# Reshaping a nanobody against a fibronectin type-III domain protein

A tyrosine on one strand of the target offers a binder two things at once: an aromatic ring to lean against and a backbone available for hydrogen bonding. It belongs to a fibronectin type-III domain-containing protein from Marinifilum, and the sequence used here may be a single domain of that protein. The binder is a nanobody of 121 residues.

Target sequence: MKNHWTIISKYMLLILMVCNFSSCDNDDTKELEVEIILNKVSYLEFYDSERYQFSWDVESEEHHDFKYSLLLGTTGDNLEVKAKNLEQKYYDVKELEVGTTYYWQVEVIHRGITKKSHISVYKVYDVNDNSLR

Starting nanobody: QVQLVESGGRLVQTGGSLRLSCAASGDTSGINNMGWFRQAPGKEREFVAAIVWGNGITYYADSVAGRFTISRDNAKNTVALQMNSLKPEDTAIYYCAAVVEVLPNIYKTYWGQGTQVTVSS

Predicted starting complex, target first:
């Protein structure tokens, strides 16, 4: 079975760029060879507020202790850091605005090198709970 | 359309243990998370515990952390609440809740009828 996620084939090109240009000293800085998978946002109803769990997974052949940042915005071209230096692959965001479309993305960080996921979209709908009465 | 049926509520003594169970039925394919809320006489309904269906991450109210454990039972669409070191202040009607994605990114919360837990001093 060949993994046709862009990790292997794209990183052959990356290896050639770094290694062959520098006369191959055998150890050069690489782009992170990871695939970042964004999960569905989970809506949670808690005592003090609504919460939205953003979660992700990371697929890597050379696994290390990664750190993560969650980026969030209301436009697809201007996301701001919502949380940084995360060690867990999730983060809870409180009180998103109903009717608003959010754009979100995860950065994986290792030894100062980062990689960003694709941008995913989440629209907050009115979760009217008819059964709370 | 999801129906929730709680069971296991009864009278117990302070320091005792009790296990609540909640079975979901109907159109359950969209369950996102399930949990427990409680309402004591004269108080507002308050959050107790929740479990996220896909990744199993759990959440607890501060008042029950370390004493209560939420889990999924071996049977699918069932959640349980193990309640240890019970105190009189735990006396309440306990409600099961399920947050269900009924359409893409549209969520609806379903509630059970509740089960009474009474902790005698």
């Amino acid at each position: 079975m060949k993994n046709h996620w862009t990790i292997i084939s794209k990183y052959m090109l990356l290896i050639l760029m770094v290694c062959n240009f520098s006369s191959c000293d055998n150890d050069d800085t690489k782009e992170l060879e990871v695939e970042i998978i964004l999960n569905k946002v989970s809506y949670l109803e808690f005592y003090d507020s609504e919460r939205y769990q953003f979660s992700w997974d990371v697929e890597s052949e050379e696994h290390h202790d990664f750190k993560y940042s969650l980026l969030l915005g209301t436009t697809g071209d201007n996301l701001e850091v919502k949380a940084k230096n995360l060690e867990q692959k999730y983060y809870d965001v409180k009180e998103l605005e109903v009717g608003t479309t959010y754009y979100w993305q995860v950065e994986v960080i290792h030894r100062g090198i980062t990689k960003k996921s694709h941008i995913s979209v989440y629209k907050v709908y009115d979760v009217n709970d008819n059964s709370l009465r | 359309q999801v129906q929730l049926v709680e069971s296991g509520g009864r009278l117990v003594q302070t320091g005792g243990s009790l296990r609540l169970s909640c079975a979901a039925s109907g159109d359950t394919s969209g369950i996102n998370n399930m949990g427990w809320f409680r309402q004591a006489p004269g108080k507002e309904r308050e959050f107790v515990a929740a479990i996220v269906w896909g990744n199993g991450i759990t959440y607890y109210a501060d008042s029950v952390a370390g004493r209560f454990t939420i889990s999924r039972d071996n049977a699918k669409n069932t959640v349980a609440l193990q309640m240890n070191s019970l105190k009189p202040e735990d006396t309440a009607i306990y409600y099961c809740a399920a947050v269900v994605e009924v359409l893409p990114n549209i969520y609806k919360t379903y509630w059970g009828q509740g089960t009474q837990v009474t902790v005698s001093s």

All structures and outcomes here are computed from models of the interface, not measured.

That tyrosine is target Y43. At the start, the nanobody's CDR1 loop hydrogen-bonds to its backbone through N33, while V99 and Y107 of CDR3 rest against it. CDR2 covers target L44, Q53, Y90 and D92, and the framework meets target E45, F46 and Y47. Each mutant is made from, and compared with, the best design so far, called the working design. Mutations are always in the nanobody.

## The loops around the target's strands

The first mutant combines I57→T in CDR2 with I106→P in CDR3, and predicted binding is stronger. Each position keeps its partner: T57 lies against target Y90, and P106 against target Y125. Threonine adds a hydroxyl near a partly polar surface, and proline restricts the loop's backbone. Either could help, but the unchanged contacts do not explain the gain. Both mutations enter the working design.

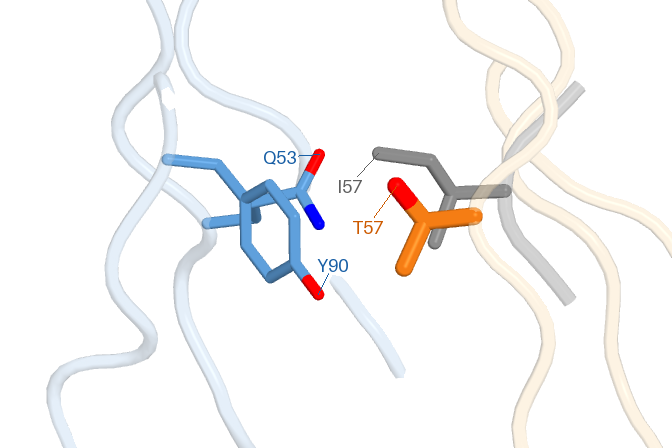
I57→T beside target Q53 and Y90, with the old side chain in gray, the new one in orange and target residues in blue. Here and below, any dashes link polar atoms that lie close in one sampled model; the discussion ignores those that don't recur across predictions.

A50→G, in CDR2, leaves predicted binding about the same. The alanine only grazes target F46, and glycine has no lasting contact with the target. The lost methyl group seems to contribute little, and the working design keeps A50.

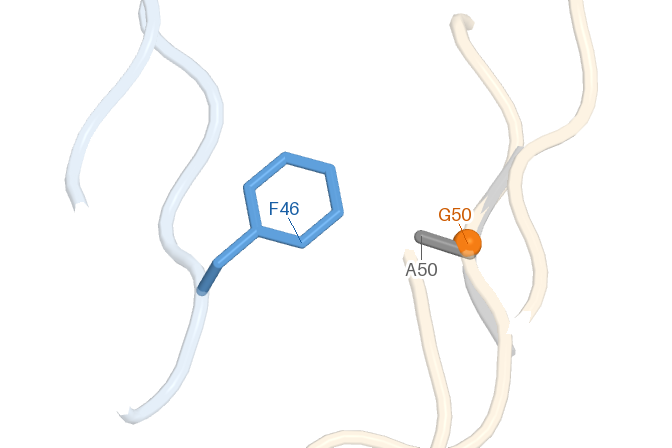
A50→G next to target F46.

With N32→D in CDR1 and N105→S in CDR3, the modelled interface improves. Like the asparagine before it, D32 sits against target S42 and hydrogen-bonds to it and to the backbone of target Y43. Position 105 exchanges a faint touch on target D129 and N130 for packing against L132. The nanobody also shifts, and its P106 reaches that same leucine. The benefit could come from this new packing or from the added charge, and both mutations are carried forward.

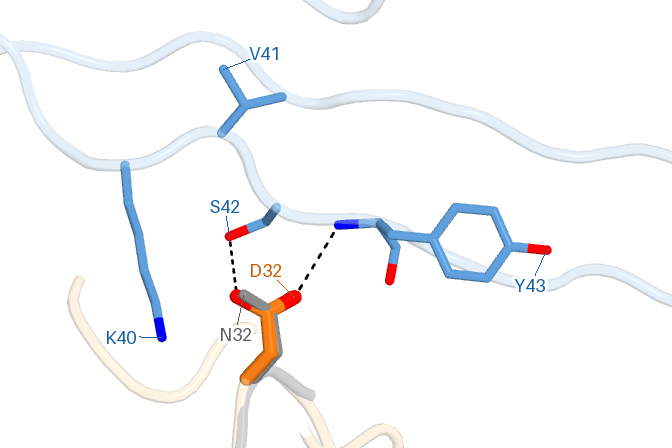
N32→D along target K40, V41, S42 and Y43.

## CDR3 and CDR1 along target K40 to L44, with CDR2 beside them

Pairing T57→L in CDR2 with Y107→R in CDR3 makes predicted binding far weaker. In the working design, T57 hydrogen-bonds to target Q53 and touches Y90, while Y107 bonds to the backbone of target V41 and leans on Y43. The mutant cannot be placed reliably on the target, so its contacts are unknown. Leucine lacks threonine's hydroxyl, and arginine puts a flexible, charged chain where a ring lay, so either could be responsible. Neither is kept.

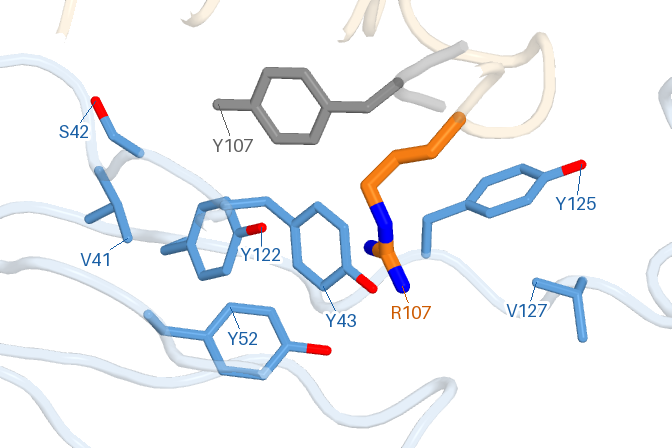
Y107→R among target V41, Y43, Y122, Y125 and V127.

The CDR3 mutation E101→Q has essentially no predicted effect. Removing the negative charge ends a salt bridge with target K40, and the glutamine settles against target Y125. Elsewhere, nanobody Y107 gains a hydrogen bond to target Y122, while framework E44 loses its packing on target Y47. These changes may cancel, and an exposed salt bridge is often worth little because water competes for both charges. E101 stays in the working design.

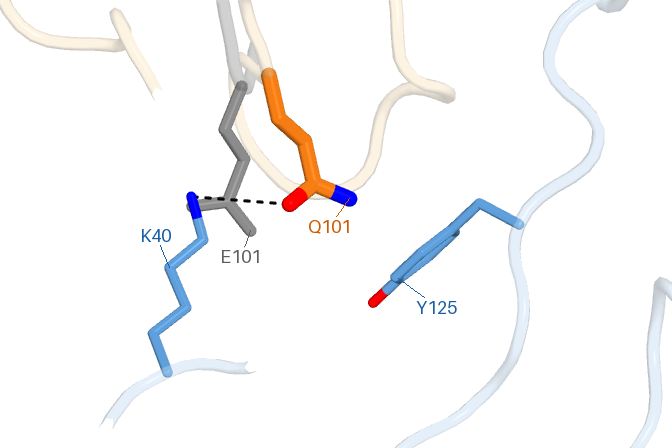
E101→Q with target K40 and Y125.

The mutant carrying D32→N in CDR1 and V52→I in CDR2 is predicted to bind more weakly. N32 still reaches the backbone of target Y43 but loses the hydrogen bond to S42. The larger I52 touches target S42 as well as L44, and framework E44 loses its hold on target Y47. Extra bulk may nudge the nanobody out of position, or the aspartate may be missed. The pair is set aside.

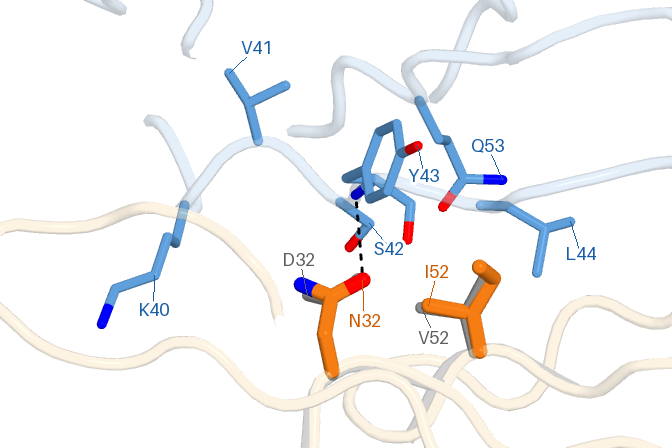
D32→N and V52→I facing target S42, Y43, L44 and Q53.

Introducing N55→Y in CDR2 together with Y107→W in CDR3 is computed to be unfavorable. Position 55 gives up its hydrogen bond to target Q53 to lie against K89 and Y90. W107 still meets target Y43, adds packing on Y122 and V127 and hydrogen-bonds to Y122, but the bond to the V41 backbone is gone. The larger rings apparently do not repay the polar contacts they displace, though the cost cannot be assigned to either. N55 and Y107 remain.

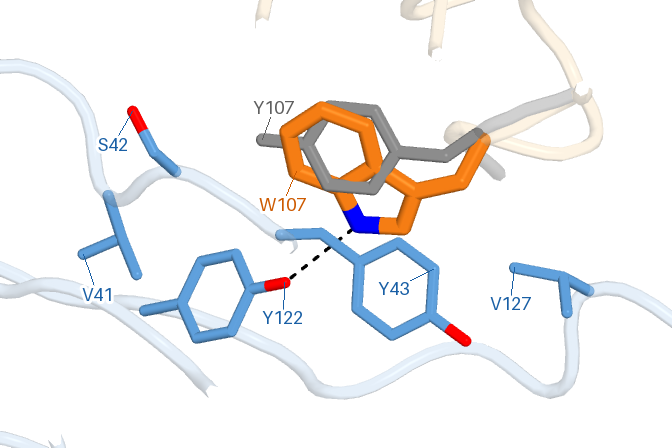
Y107→W surrounded by target V41, Y43, Y122 and V127.

Changing two CDR1 neighbors, I31→T and D32→M, leaves the modelled interface about as good as before. Neither residue at position 31 engages the target steadily. M32 rests on target S42 without the aspartate's hydrogen bonds, while nanobody N33 picks up a bond to that serine. This compensation may be why a nonpolar residue is tolerated here. The working design is unchanged.

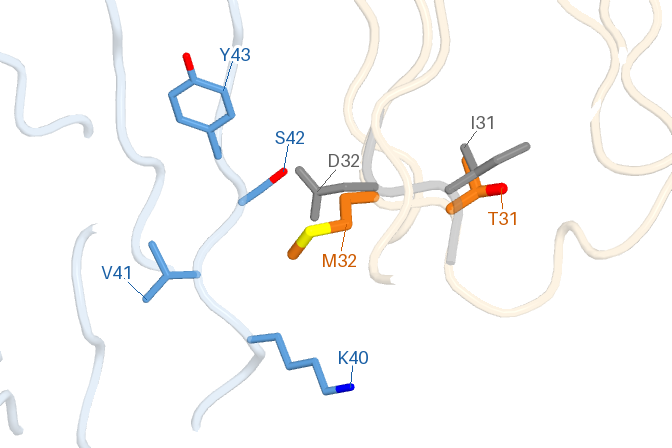
I31→T and D32→M near target K40, V41, S42 and Y43.

## CDR1 and the flanking CDR2 and CDR3 contacts

When D32→N is combined with Y59→N in CDR2, the modelled interface deteriorates sharply. No dependable binding arrangement emerges. In the working design, Y59 lies across target L44, F46 and D92 and hydrogen-bonds to Q53 and D92, a span that asparagine is probably too short to cover. D32→N may disturb the bond to target S42, but it accompanies a smaller loss when paired with V52→I, so suspicion falls mainly on Y59→N. Both mutations are dropped.

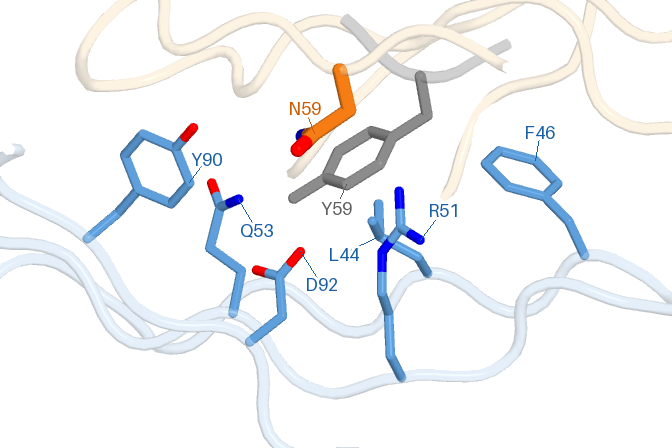
Y59→N opposite target L44, F46, Q53, Y90 and D92.

For D32→I with P106→K in CDR3, the predicted effect is negative. I32 touches target S42 but makes none of the aspartate's hydrogen bonds. K106 retains target Y125 and loses the proline's contacts with V127 and L132, nonpolar residues that may suit a compact ring better than a charged chain.

The nanobody also moves. Its F47, V52 and S105 gain contacts with target Y47, Q53 and Y122, respectively, but E44 parts from target Y47 and Y107 loses its bond to the target V41 backbone. The effects thus spread well beyond the mutated positions, and neither mutation is adopted.

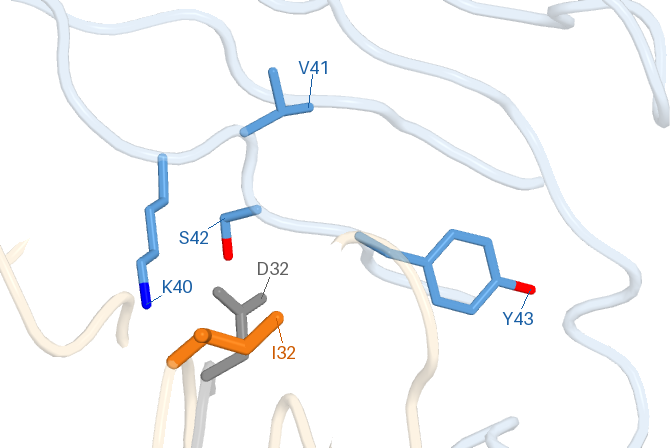
D32→I beside target K40, V41, S42 and Y43.

Predicted binding is much weaker with N33→D in CDR1 and S105→N in CDR3. The model finds no trustworthy placement for this mutant. Beforehand, N33 hydrogen-bonds to the backbone of target Y43 and touches L44, and S105 meets target L132. An asparagine side chain can donate a hydrogen bond to a backbone carbonyl, which a charged aspartate cannot do. That is a plausible cause, although S105→N may contribute. The working design keeps N33 and S105.

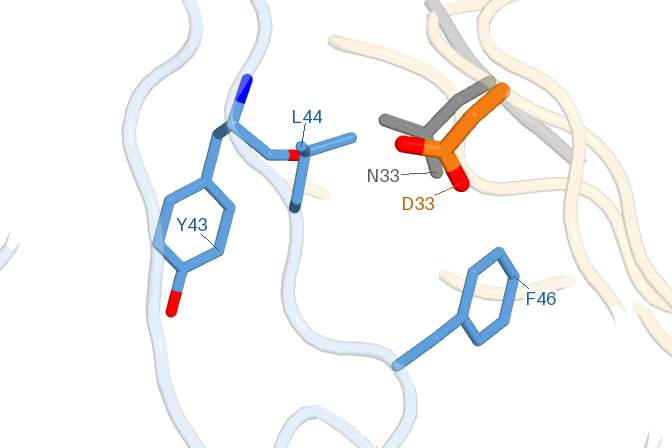
N33→D with target Y43, L44 and F46.

N33→D paired instead with P106→L is computed to be strongly unfavorable. Again the nanobody's position is too uncertain to read contacts from, so it is unclear whether leucine can replace proline against target Y125, V127 and L132. This mutant and the previous one share N33→D, which strengthens the case against aspartate there without isolating it. The pair is discarded.

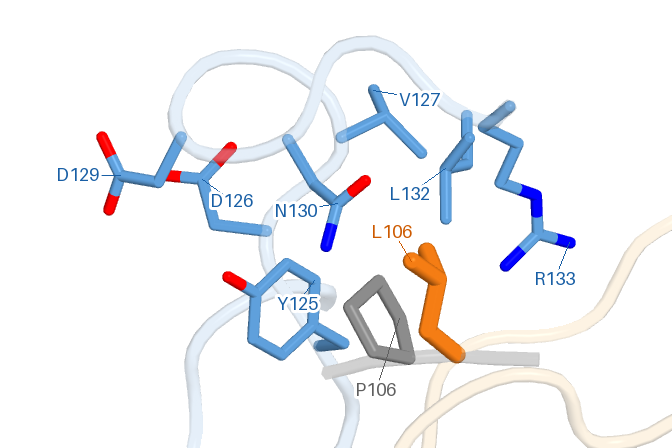
P106→L near target Y125, V127, N130 and L132.

## CDR3 between target Y43 and the C-terminal stretch

On its own, V99→I in CDR3 is predicted to make the nanobody bind more tightly. Valine only just reaches target Y43, whereas isoleucine, larger by one carbon, packs against it. The added carbon probably fills a small gap while preserving the branched, nonpolar character of the position. Nanobody P106 loses contact with target L132, but the balance is favorable and I99 joins the working design.

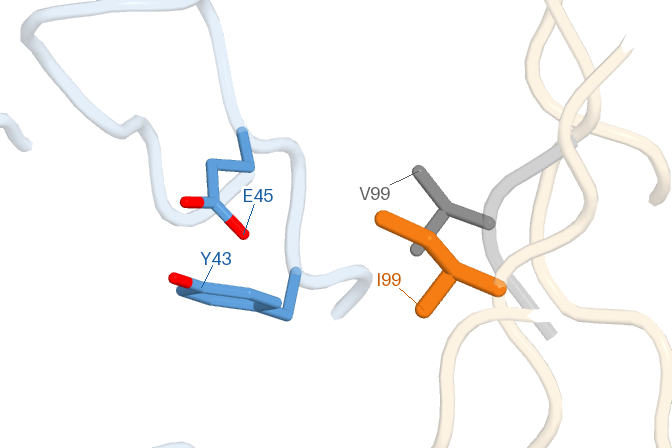
V99→I beside target Y43 and E45.

Two CDR3 mutations, E101→R and T109→R, together have a positive predicted effect. R109 trades the threonine's contact with target L132 for salt bridges to E45 and D129. R101 lies against target K40, replacing a salt bridge with two positive charges close together, and I99 loses its packing on target Y43. A reasonable reading is that matching the acidic patch outweighs any repulsion near the lysine, though neither arginine is tested alone. Both are carried forward.

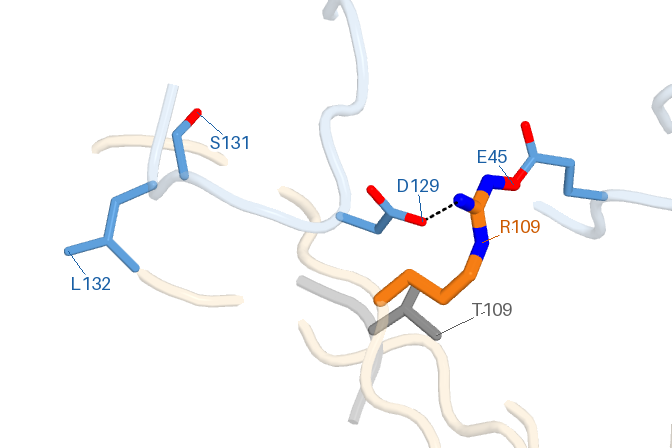
T109→R among target E45, D129, S131 and L132.

P106→L, now made alone, produces no clear change in predicted binding. Leucine rests on target Y125 just as proline does. Nanobody R101 gains a hydrogen bond to the backbone of target V41, and S105 reaches target Y122 and the K123 backbone, without net benefit. Although the surrounding loop has changed, this tolerance further implicates N33→D in the earlier pairing. P106 is retained.

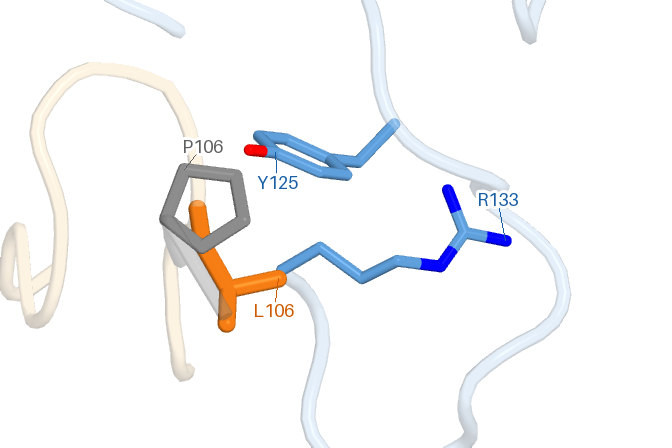
P106→L with target Y125 and R133.

## The CDR2 face and the CDR3 tip

With Y59→H in CDR2 and P106→D in CDR3, the nanobody is predicted to bind far more weakly. Histidine preserves packing on target L44 and F46 but loses the hydrogen bonds to Q53 and D92. D106 merely brushes target Y125, D126 and N128, bringing a negative charge near an acidic residue. New contacts from R101 to the target V41 backbone and from S105 to target Y125 do not compensate. Both mutants lacking Y59 fare very poorly, suggesting that its reach and hydroxyl matter, but each carries a second mutation. The working design stands.

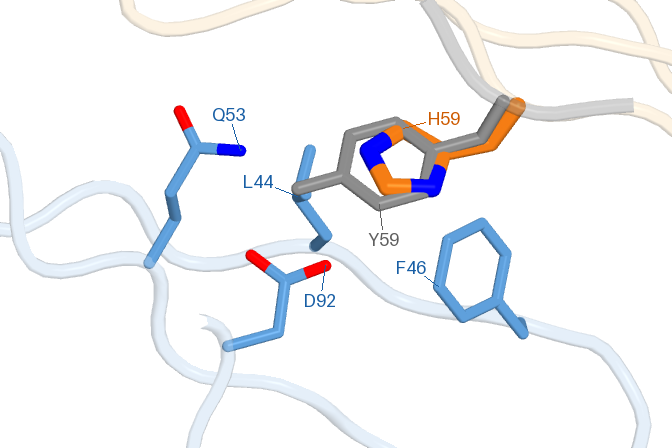
Y59→H facing target L44, F46, Q53 and D92.

R101→Q and P104→G, both in CDR3, improve the modelled interface. Q101 hydrogen-bonds to target K40 where arginine placed a like charge, and nanobody D32 now forms a salt bridge with that lysine. G104 lightly touches target Y125, whereas the proline had no stable contact. Nanobody Y107 gives up its bond to target V41, packs against Y125 and pairs backbone to backbone with D126, while P106 leaves target Y125.

Relief of repulsion and a more flexible loop may both contribute. Since glutamine is no better than glutamate in the earlier E101→Q mutant, it need not be uniquely suited to this position. Both mutations are kept.

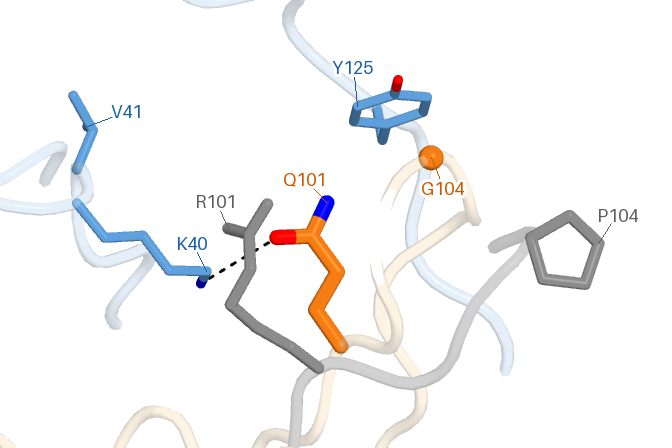
R101→Q and P104→G near target K40, V41 and Y125.

## The whole interface

This last working design is the best overall, with a confidently modelled interface and far stronger predicted binding than the starting nanobody. Its net mutations are N32→D, I57→T, V99→I, E101→Q, P104→G, N105→S, I106→P and T109→R.

Final nanobody: QVQLVESGGRLVQTGGSLRLSCAASGDTSGIDNMGWFRQAPGKEREFVAAIVWGNGTTYYADSVAGRFTISRDNAKNTVALQMNSLKPEDTAIYYCAAIVQVLGSPYKRYWGQGTQVTVSS

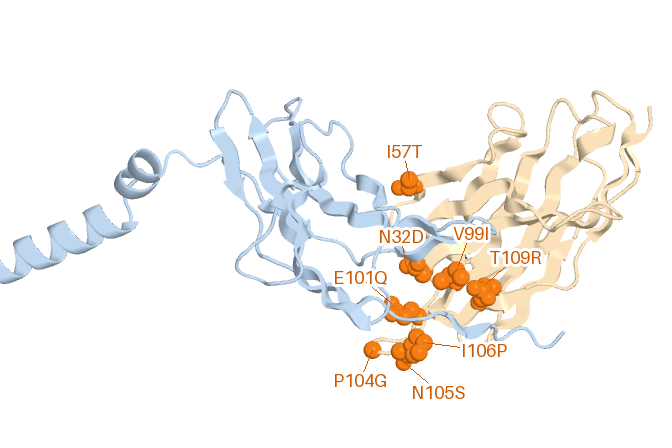
The final complex, with the target in pale blue, the nanobody in pale orange and side chains that differ from the start as orange spheres.

In CDR1 and CDR2, the predictions favor well-placed hydrogen bonds around a nonpolar patch. That means asparagine at 33 for the backbone of target Y43, tyrosine at 59 to cover target L44 and F46 while reaching Q53 and D92, and small polar residues at 55 and 57 for target Q53. Aspartate at 32 suits target K40 and S42, although methionine is tolerated alongside I31→T. Framework F37, E44 and F47, never mutated here, meet target F46 and Y47.

In CDR3, they favor isoleucine at 99 and tyrosine at 107 against target Y43, a neutral polar residue at 101 beside target K40, and arginine at 109 for target E45 and D129. The backbone of nanobody residues 107 and 109 also pairs with that of target D126, N128 and N130. The loop tip carries small residues at 104 and 105, and position 106 accepts proline or leucine.

The warnings come from paired mutations and are therefore less certain. The predictions disfavor aspartate at 33, shorter side chains at 59, charged residues at 106 or 107, and extra bulk that comes at the price of existing hydrogen bonds.